Target, an HdeA/HdeB family protein from Aliiroseovarius: MRLSTILIAILTATVGRADMIDLDDPAAFCTQMAQAYDWSDNSDAVANCPCSFAGLKDQMTPGMFGITLNWQLDPATLRTNLPEDMTIANFYDTVAPVFGSVEQACGPMR

Starting binder, an 89-residue minibinder: MFFFFFYINFVLIIILLYEEAVENLDDEDRERLEELLEKEIKEFRKDIREFRREVRENPGESRRERRERFREIVQKFVSEVVKIIKEFQ

The two are predicted to dock like this:
Amino acid sequence: MRLSTILIAILTATVGRADMIDLDDPAAFCTQMAQAYDWSDNSDAVANCPCSFAGLKDQMTPGMFGITLNWQLDPATLRTNLPEDMTIANFYDTVAPVFGSVEQACGPMR
Amino acid sequence: MFFFFFYINFVLIIILLYEEAVENLDDEDRERLEELLEKEIKEFRKDIREFRREVRENPGESRRERRERFREIVQKFVSEVVKIIKEFQ
């Protein structure tokens, strides 16, 4: 309880969304991201997002890519969207290296 | 409040990783894990307080430089917490 409460206080995003994402339209995804997280003062995020989208798409299966994009737009969807045979630890181990590679190639999405 | 999109979502994953890990721990291991995580959370809070002070004291610093320093603080925290949780899996 105390630890979960402290971590939630650090993470302030409480927005839930149930949007359909077009896995072939980086501009639509990046527009949704910029709106969800207010990138008006974050030109690096705006500039790097399409490159990051392409990198994630290239390095993930379509299923994992869809789960990943939904997670990025709405963090609460992760637990619901994971396959029953995939743990959170397995998801992290799968996507963390890809995010590292994409950041190296495209610059950070800050 | 500063948000770096990809890293903030990794902070949420820490909560989920913790919940997943404690499901299989006895009381002794859970208490040990929580001790280690509480120490890291305190270090993170200290880093954030220092970051906020530095922002106030250096108003000429660019937004890019501030975001990079914040990103480094969050990256360090996520990396250390994940490493700790994995030791209990």
């Amino acid at each position: 309880m105390r630890l979960s409460t402290i971590l939630i206080a650090i993470l302030t995003a409480t927005v839930g969304r149930a949007d359909m994402i077009d896995l072939d339209d980086p501009a639509a995804f990046c527009t949704q991201m910029a709106q969800a997280y207010d990138w008006s003062d974050n030109s690096d995020a705006v500039a790097n997002c399409p490159c990051s989208f392409a990198g994630l798409k290239d390095q993930m299966t379509p299923g994992m890519f869809g789960i990943t994009l939904n997670w990025q737009l709405d963090p609460a969807t992760l637990r619901t969207n994971l396959p029953e045979d995939m743990t959170i630890a397995n998801f992290y181990d799968t996507v963390a290296p890809v995010f590292g590679s994409v950041e190296q190639a495209c610059g950070p999405m800050r | 409040m500063f948000f770096f999109f990809f890293y903030i979502n990794f902070v949420l994953i820490i909560i989920l990783l913790y919940e997943e890990a404690v499901e299989n721990l006895d009381d002794e291991d859970r208490e040990r894990l929580e001790e280690l995580l509480e120490k890291e959370i305190k270090e993170f809070r200290k880093d954030i307080r220092e970051f906020r002070r530095e922002v106030r004291e250096n108003p000429g610093e660019s937004r890019r430089e501030r975001r990079e320093r914040f990103r480094e603080i969050v990256q360090k925290f996520v990396s250390e917490v994940v490493k700790i949780i994995k030791e209990f899996q």

In the starting complex, the binder's helix 1 lay across a largely hydrophobic patch formed by target W71, L78, I88, F91 and Y92. Its helix 3 reached the target's acidic D44, D93 and E103 with arginine and lysine side chains. Every structure and effect on binding below came from prediction, and none was measured.

## Mutant 1: I8E/K86V

Binder I8, in helix 1, had no steady target contact, while K86, in helix 3, formed a salt bridge with target D93. Together, the edits were predicted to leave the binder holding less tightly than the starting design, which remained the working design.

The mutant could not be placed reliably on the target. Valine cannot keep the salt bridge, and glutamate brings charge into a greasy stretch of helix, so either edit could have been responsible.

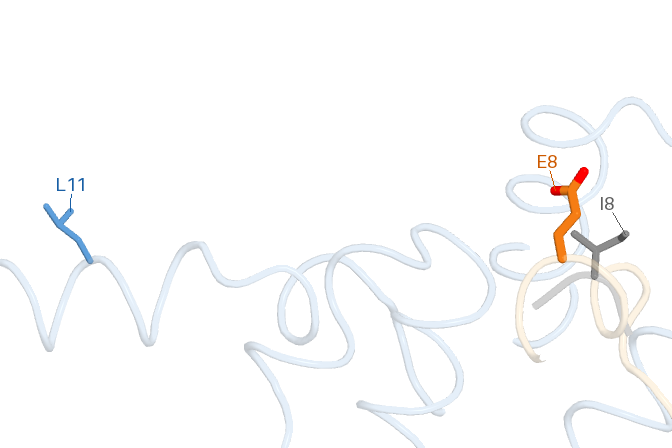
I8E near target L11, with the old side chain in gray, the new one in orange and target residues in blue. Dashes in these pictures mark polar contacts in a single prediction; the discussion ignores those that don't recur across predictions.

## Mutant 2: I13L

Binder I13 sat in the middle of helix 1, against target W71, L78, I88, F91 and Y92. The I13L variant was predicted to engage the target more strongly, and it became the working design.

Leucine kept those neighbors except L78, so extra contacts did not explain the gain. It branches farther from the backbone than isoleucine and favors helices more, which may have given a more comfortable fit.

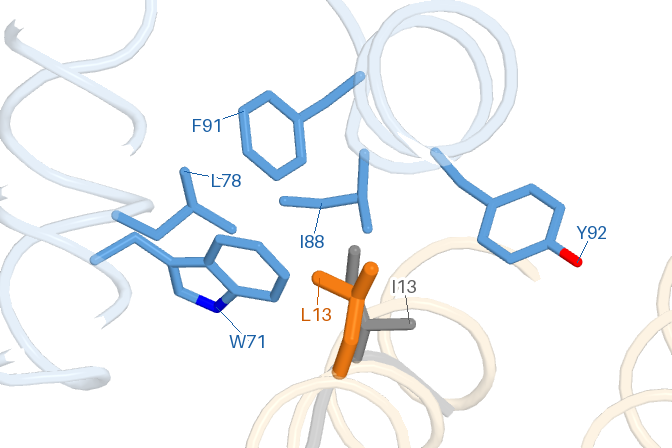
I13L among target W71, L78, I88, F91 and Y92.

## Mutant 3: N9W

Binder N9, in helix 1, hydrogen-bonded to target Y37 and to the backbone of target W71 and Q72, nestling against both. Once N9W was made, the modelled interaction was badly undermined, and the edit was dropped.

No dependable pose emerged. Tryptophan was probably too bulky for a spot so close to the target's backbone, and it could not reproduce asparagine's hydrogen bonding.

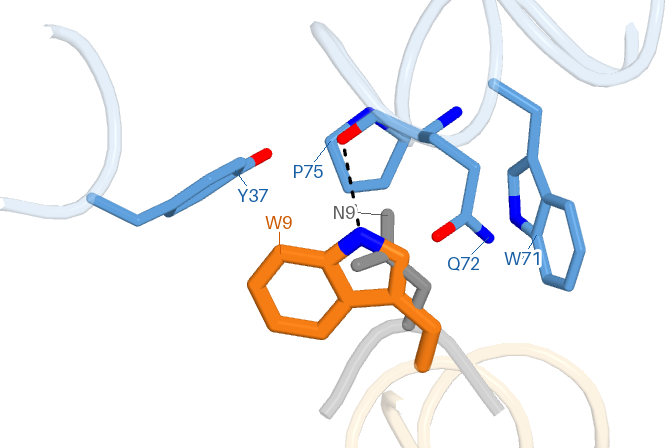
N9W beside target Y37, W71, Q72 and P75.

## Mutant 4: F3Y

Binder F3, near the start of helix 1, made no consistent contact with the target. With F3Y, the predicted hold was neither tighter nor looser, so phenylalanine stayed.

Tyrosine found no lasting partner either. Its added hydroxyl presumably had little to offer outside the interface.

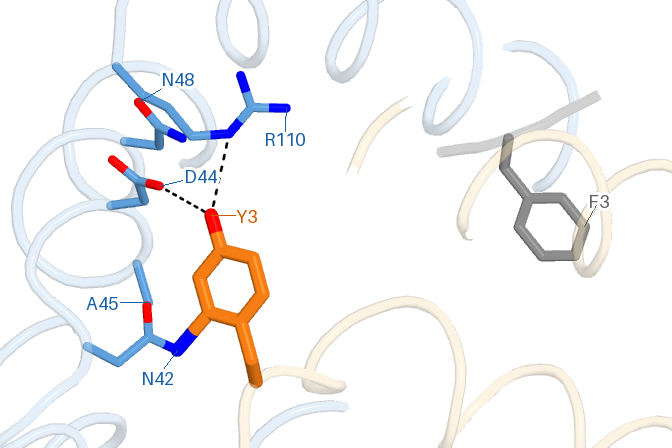
F3Y near target N42, D44, A45, N48 and R110, with the old binder laid onto the new pose.

## Mutant 5: M1K/L16Y

Binder M1, at the free N-terminus, had no regular partner, whereas L16, in helix 1, rested against target L78, R79 and I88. This pair came out far looser than the working design in the prediction and was discarded.

The binding arrangement became uncertain. A large aromatic ring crowding the space at position 16 seemed the likelier cause, but neither edit was tried alone.

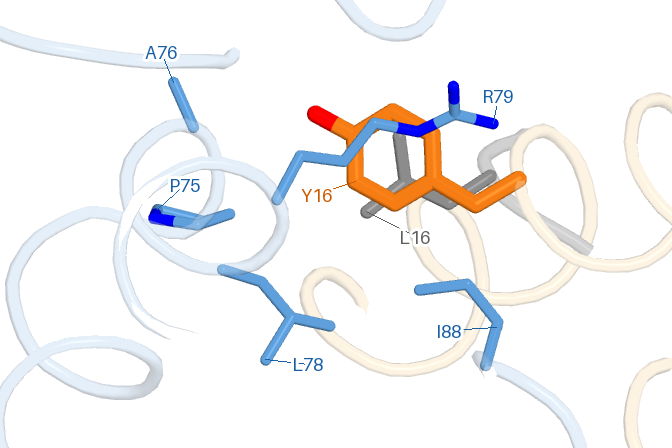
L16Y beside target P75, A76, L78, R79 and I88.

## Mutant 6: E20S

Binder E20, in helix 1, lay against target T87 and I88 and hydrogen-bonded to the backbone of target I88 and A89. E20S was expected to leave the binder holding much less tightly, so glutamate stayed.

The prediction settled on no convincing complex. A carboxylate is a good acceptor for exposed backbone NH groups, such as those at the start of a helix. Serine was probably too short to reach them, and it also lacked the charge.

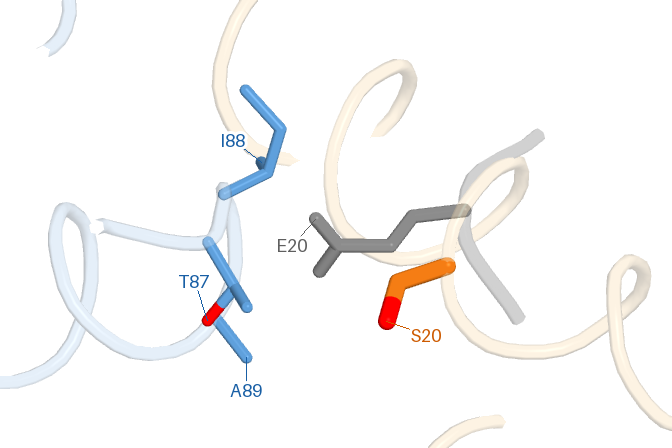
E20S near target T87, I88 and A89, with the variant laid onto the earlier design's pose.

## Mutant 7: L17A/R63L

Binder L17, in helix 1, touched target I88 and A89, and R63, in helix 3, formed a salt bridge with target D41. The double variant engaged the target more strongly in the model, and both edits entered the working design.

A17 touched only target I88, and L63 had no steady partner. Elsewhere, binder E20 gained a salt bridge with target R79, L13 reached target L78, and N9 gained a hydrogen bond to target Q72 while losing the one to W71's backbone. Binder F10 and L16 lost touch with target V95 and R79, respectively.

The smaller alanine may have let helix 1 settle differently, though the credit could not be divided between the edits. The salt bridge to target D41 was apparently dispensable.

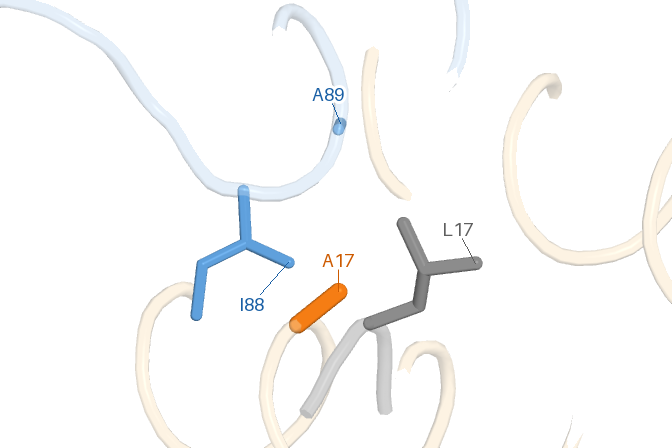
L17A beside target I88 and A89.

## Mutant 8: F4Q

By this point, binder F4, in helix 1, had no stable contact with the target. With F4Q, the predicted interaction was preserved at about the same level, and the edit was not kept.

Glutamine only grazed target M109 and R110. Such a peripheral position could apparently accept either an aromatic or a polar side chain.

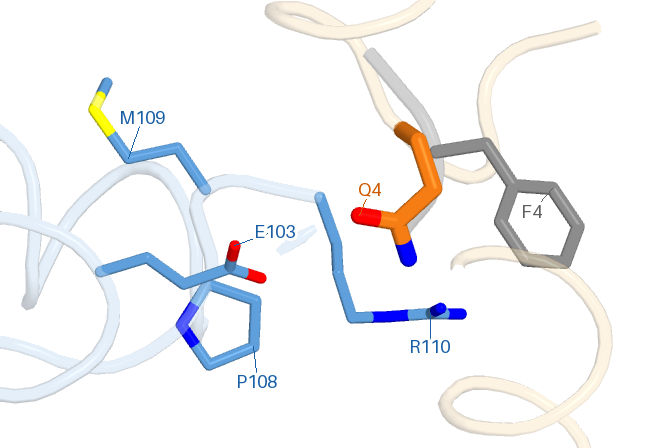
F4Q near target E103, P108, M109 and R110.

## Mutant 9: F10L

Binder F10, in helix 1, leaned on the aromatic rings of target W71, Y92 and F99. The computed effect of F10L was a looser hold, so the working design kept phenylalanine.

Leucine reached only W71, although binder F6 picked up a contact with target R110. The likely problem was that leucine gave up aromatic packing without supplying a different interaction of its own.

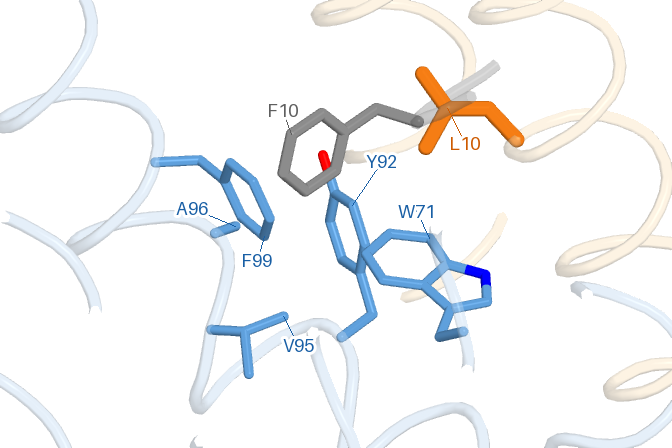
L10 replacing F10 (F10L) near target W71, Y92, V95, A96 and F99.

## Mutant 10: Q89L

Binder Q89, the C-terminal residue, touched target T87. Q89L was predicted to bind far more loosely than the working design and was set aside.

Leucine still touched T87. Binder L16 gained a contact with target I88, while L13 lost its contact with target L78. These small shifts did not account for so large a drop.

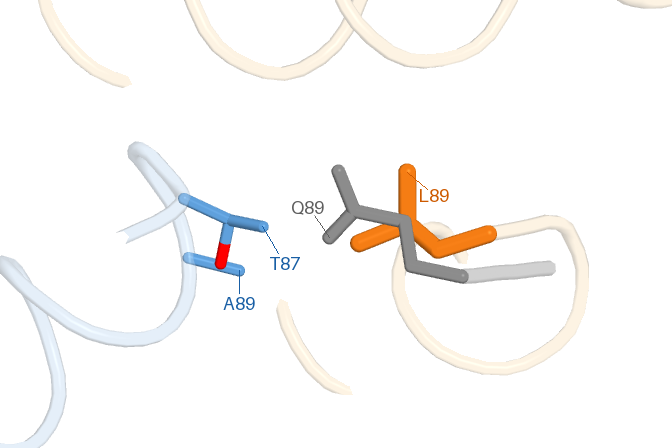
Q89L beside target T87 and A89.

## Mutant 11: L13Q

Binder L13 filled the patch made by target W71, L78, I88, F91 and Y92. By prediction, L13Q left the binder holding much less tightly, and leucine was retained.

No well-defined complex was found. Glutamine is similar in size, but burying its amide among nonpolar side chains probably cost hydrogen bonds to water with little in return. That fitted the acceptance of both isoleucine and leucine here.

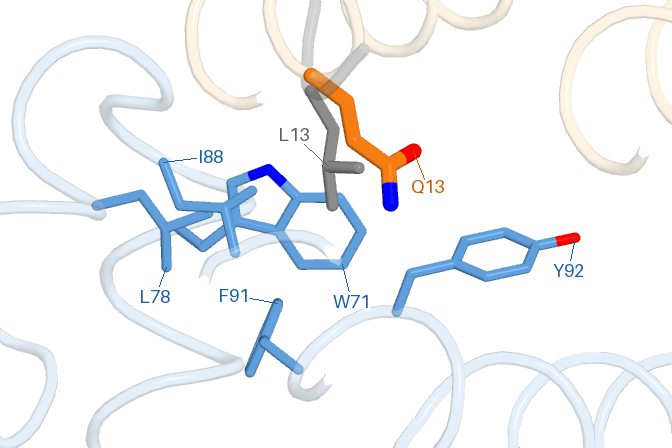
L13Q among target W71, L78, I88, F91 and Y92, with the variant laid onto the earlier design's pose.

## Mutant 12: N9I

Binder N9 now hydrogen-bonded to target Y37 and Q72, including the Q72 backbone, and touched target W71. The N9I variant engaged the target far less strongly in the model and was not carried forward.

Its position on the target was left unresolved. Isoleucine removed the side-chain hydrogen bonds and added branched bulk next to the backbone. As with tryptophan, its shape may not have suited this confined spot.

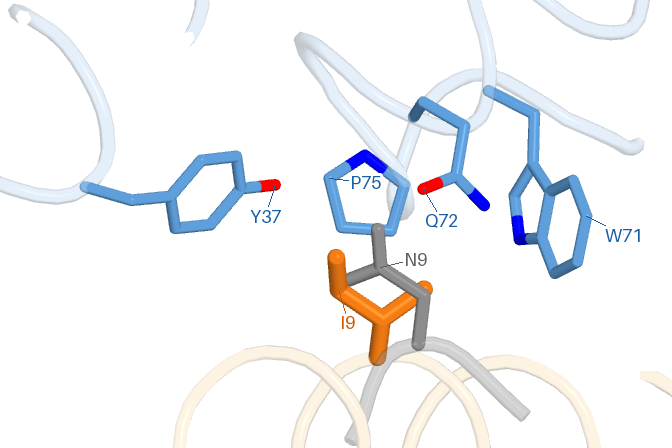
N9I beside target Y37, W71, Q72 and P75, with the variant laid onto the earlier design's pose.

## Mutant 13: S79K

Binder S79, in helix 3, only brushed target Y92. Once S79K was made, the computed interaction remained about as strong, and serine stayed.

Lysine likewise skimmed Y92 and formed no salt bridge, so its charge presumably went unused. Binder F5 lost contact with target Y37 and W39 at no evident cost.

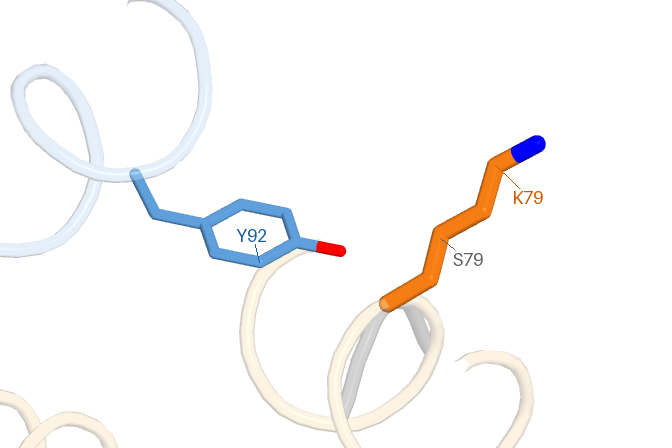
S79K beside target Y92.

## Mutant 14: K86E

Binder K86 lay against target A89 and D93, forming a salt bridge with the latter. The predicted hold with K86E was much looser, and the edit was rejected.

There was no trustworthy pose to inspect, but reversing the charge would turn attraction to D93 into repulsion. The earlier loss with I8E/K86V was also consistent with a preference for positive charge here.

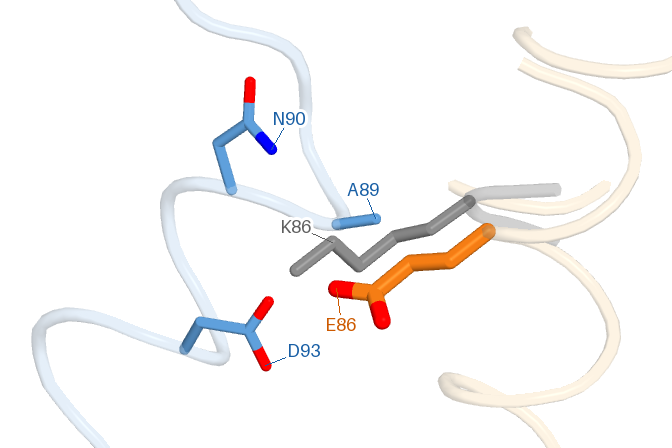
K86E near target A89, N90 and D93.

## Mutant 15: N9P

Binder N9 still touched target W71 and hydrogen-bonded to target Y37 and Q72. N9P came out tighter in the prediction and joined the working design.

Proline fitted against target Y37, W71, Q72 and P75, and its backbone hydrogen-bonded to W71. Binder L16 gained a contact with target A76, while F5 lost one with target Y37.

Asparagine's side-chain hydrogen bonds were therefore replaceable. Proline's compact ring probably fitted where tryptophan and isoleucine could not. It usually disrupts helices, but any such cost here seemed to be outweighed.

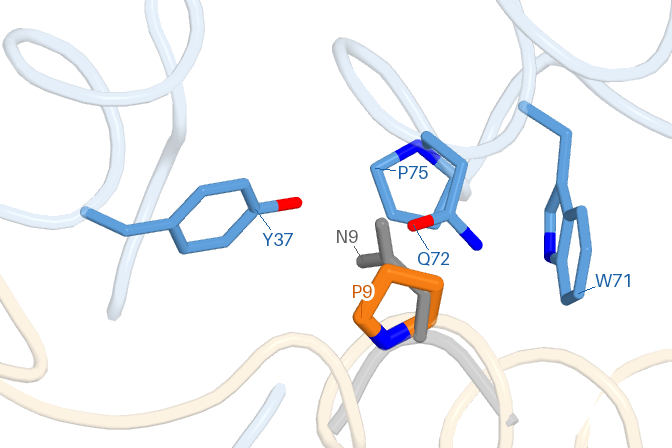
N9P among target Y37, W71, Q72 and P75, with the old binder laid onto the new pose.

## Mutant 16: F6S/E20Q

In helix 1, binder F6 touched target M109 and R110 and shared a backbone hydrogen bond with R110. Binder E20 formed a salt bridge with target R79, touched target T87 and I88, and hydrogen-bonded to the I88 backbone. Together, the edits were predicted to leave the binder holding far less tightly, and neither was kept.

The mutant had no reliable docking position. Serine removed a large packing surface, and glutamine kept glutamate's length but lost its charge. The result agreed with E20S, although F6S could have caused the loss by itself.

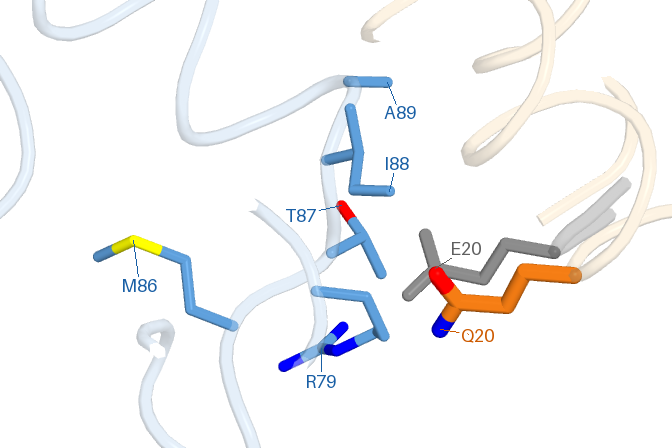
E20Q near target R79, M86, T87, I88 and A89, with the variant laid onto the earlier design's pose.

## Mutant 17: F10D

Binder F10 had sat against target W71, Y92 and F99. The F10D variant was predicted to engage the target far more strongly, and it became the working design.

The pose shifted, and aspartate formed a salt bridge with target R110. Binder F6 gained a contact with target W39, and R67 gained hydrogen bonds to target N42 and the D41 backbone. Binder P9 moved off target P75.

Both leucine and aspartate gave up the aromatic ring, but only aspartate offered a new charge pair. The gain probably came from that pairing together with the repositioning of the binder.

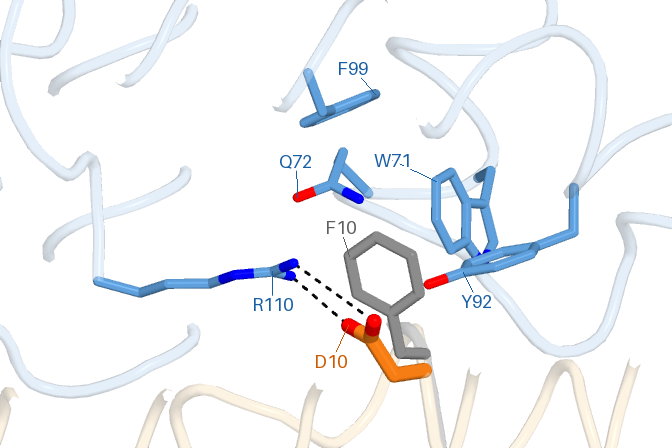
F10D with target W71, Q72, Y92, F99 and R110.

## What the predictions favored

The best design carried N9P/F10D/I13L/L17A/R63L. Its modelled interface was confident, and its predicted binding was far better than that of the start.

Final sequence: MFFFFFYIPDVLLIILAYEEAVENLDDEDRERLEELLEKEIKEFRKDIREFRREVRENPGESLRERRERFREIVQKFVSEVVKIIKEFQ

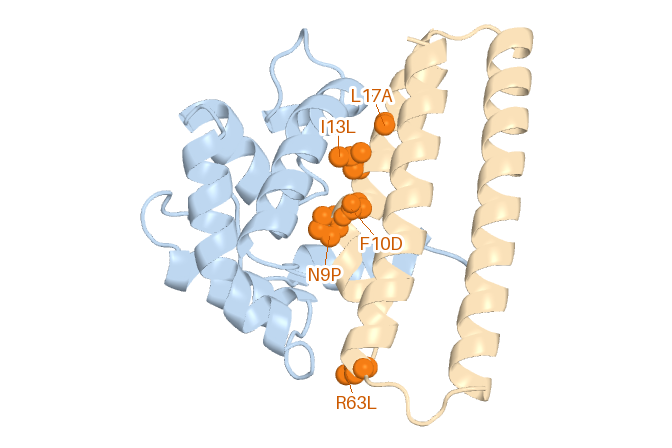
The whole final complex, with the target in pale blue, the binder in pale orange and side chains that differ from the start as orange spheres.

The predictions favored a hydrophobic center, with leucine at binder position 13 against target W71, L78, I88, F91 and Y92. Position 9 did best with compact proline beside target Y37, W71 and Q72. Binder F6 and L16 flanked these contacts, and a small alanine at 17 was accepted, though it was only tried together with R63L.

Around that center, the predictions favored complementary charges: aspartate at binder position 10 for target R110, glutamate at 20 for target R79 and the I88 backbone, and lysine at 86 for target D93. Binder R64 and R67 also paired with target D44, and R71 with target E103, but these were never varied. Positions 3, 4 and 79 were indifferent to the edits tried.

The predictions argued against bulky or branched side chains at binder position 9, a polar one at 13, a short neutral one at 20 and an acid at 86. They also disfavored leucine at 10 and, for unclear reasons, at 89.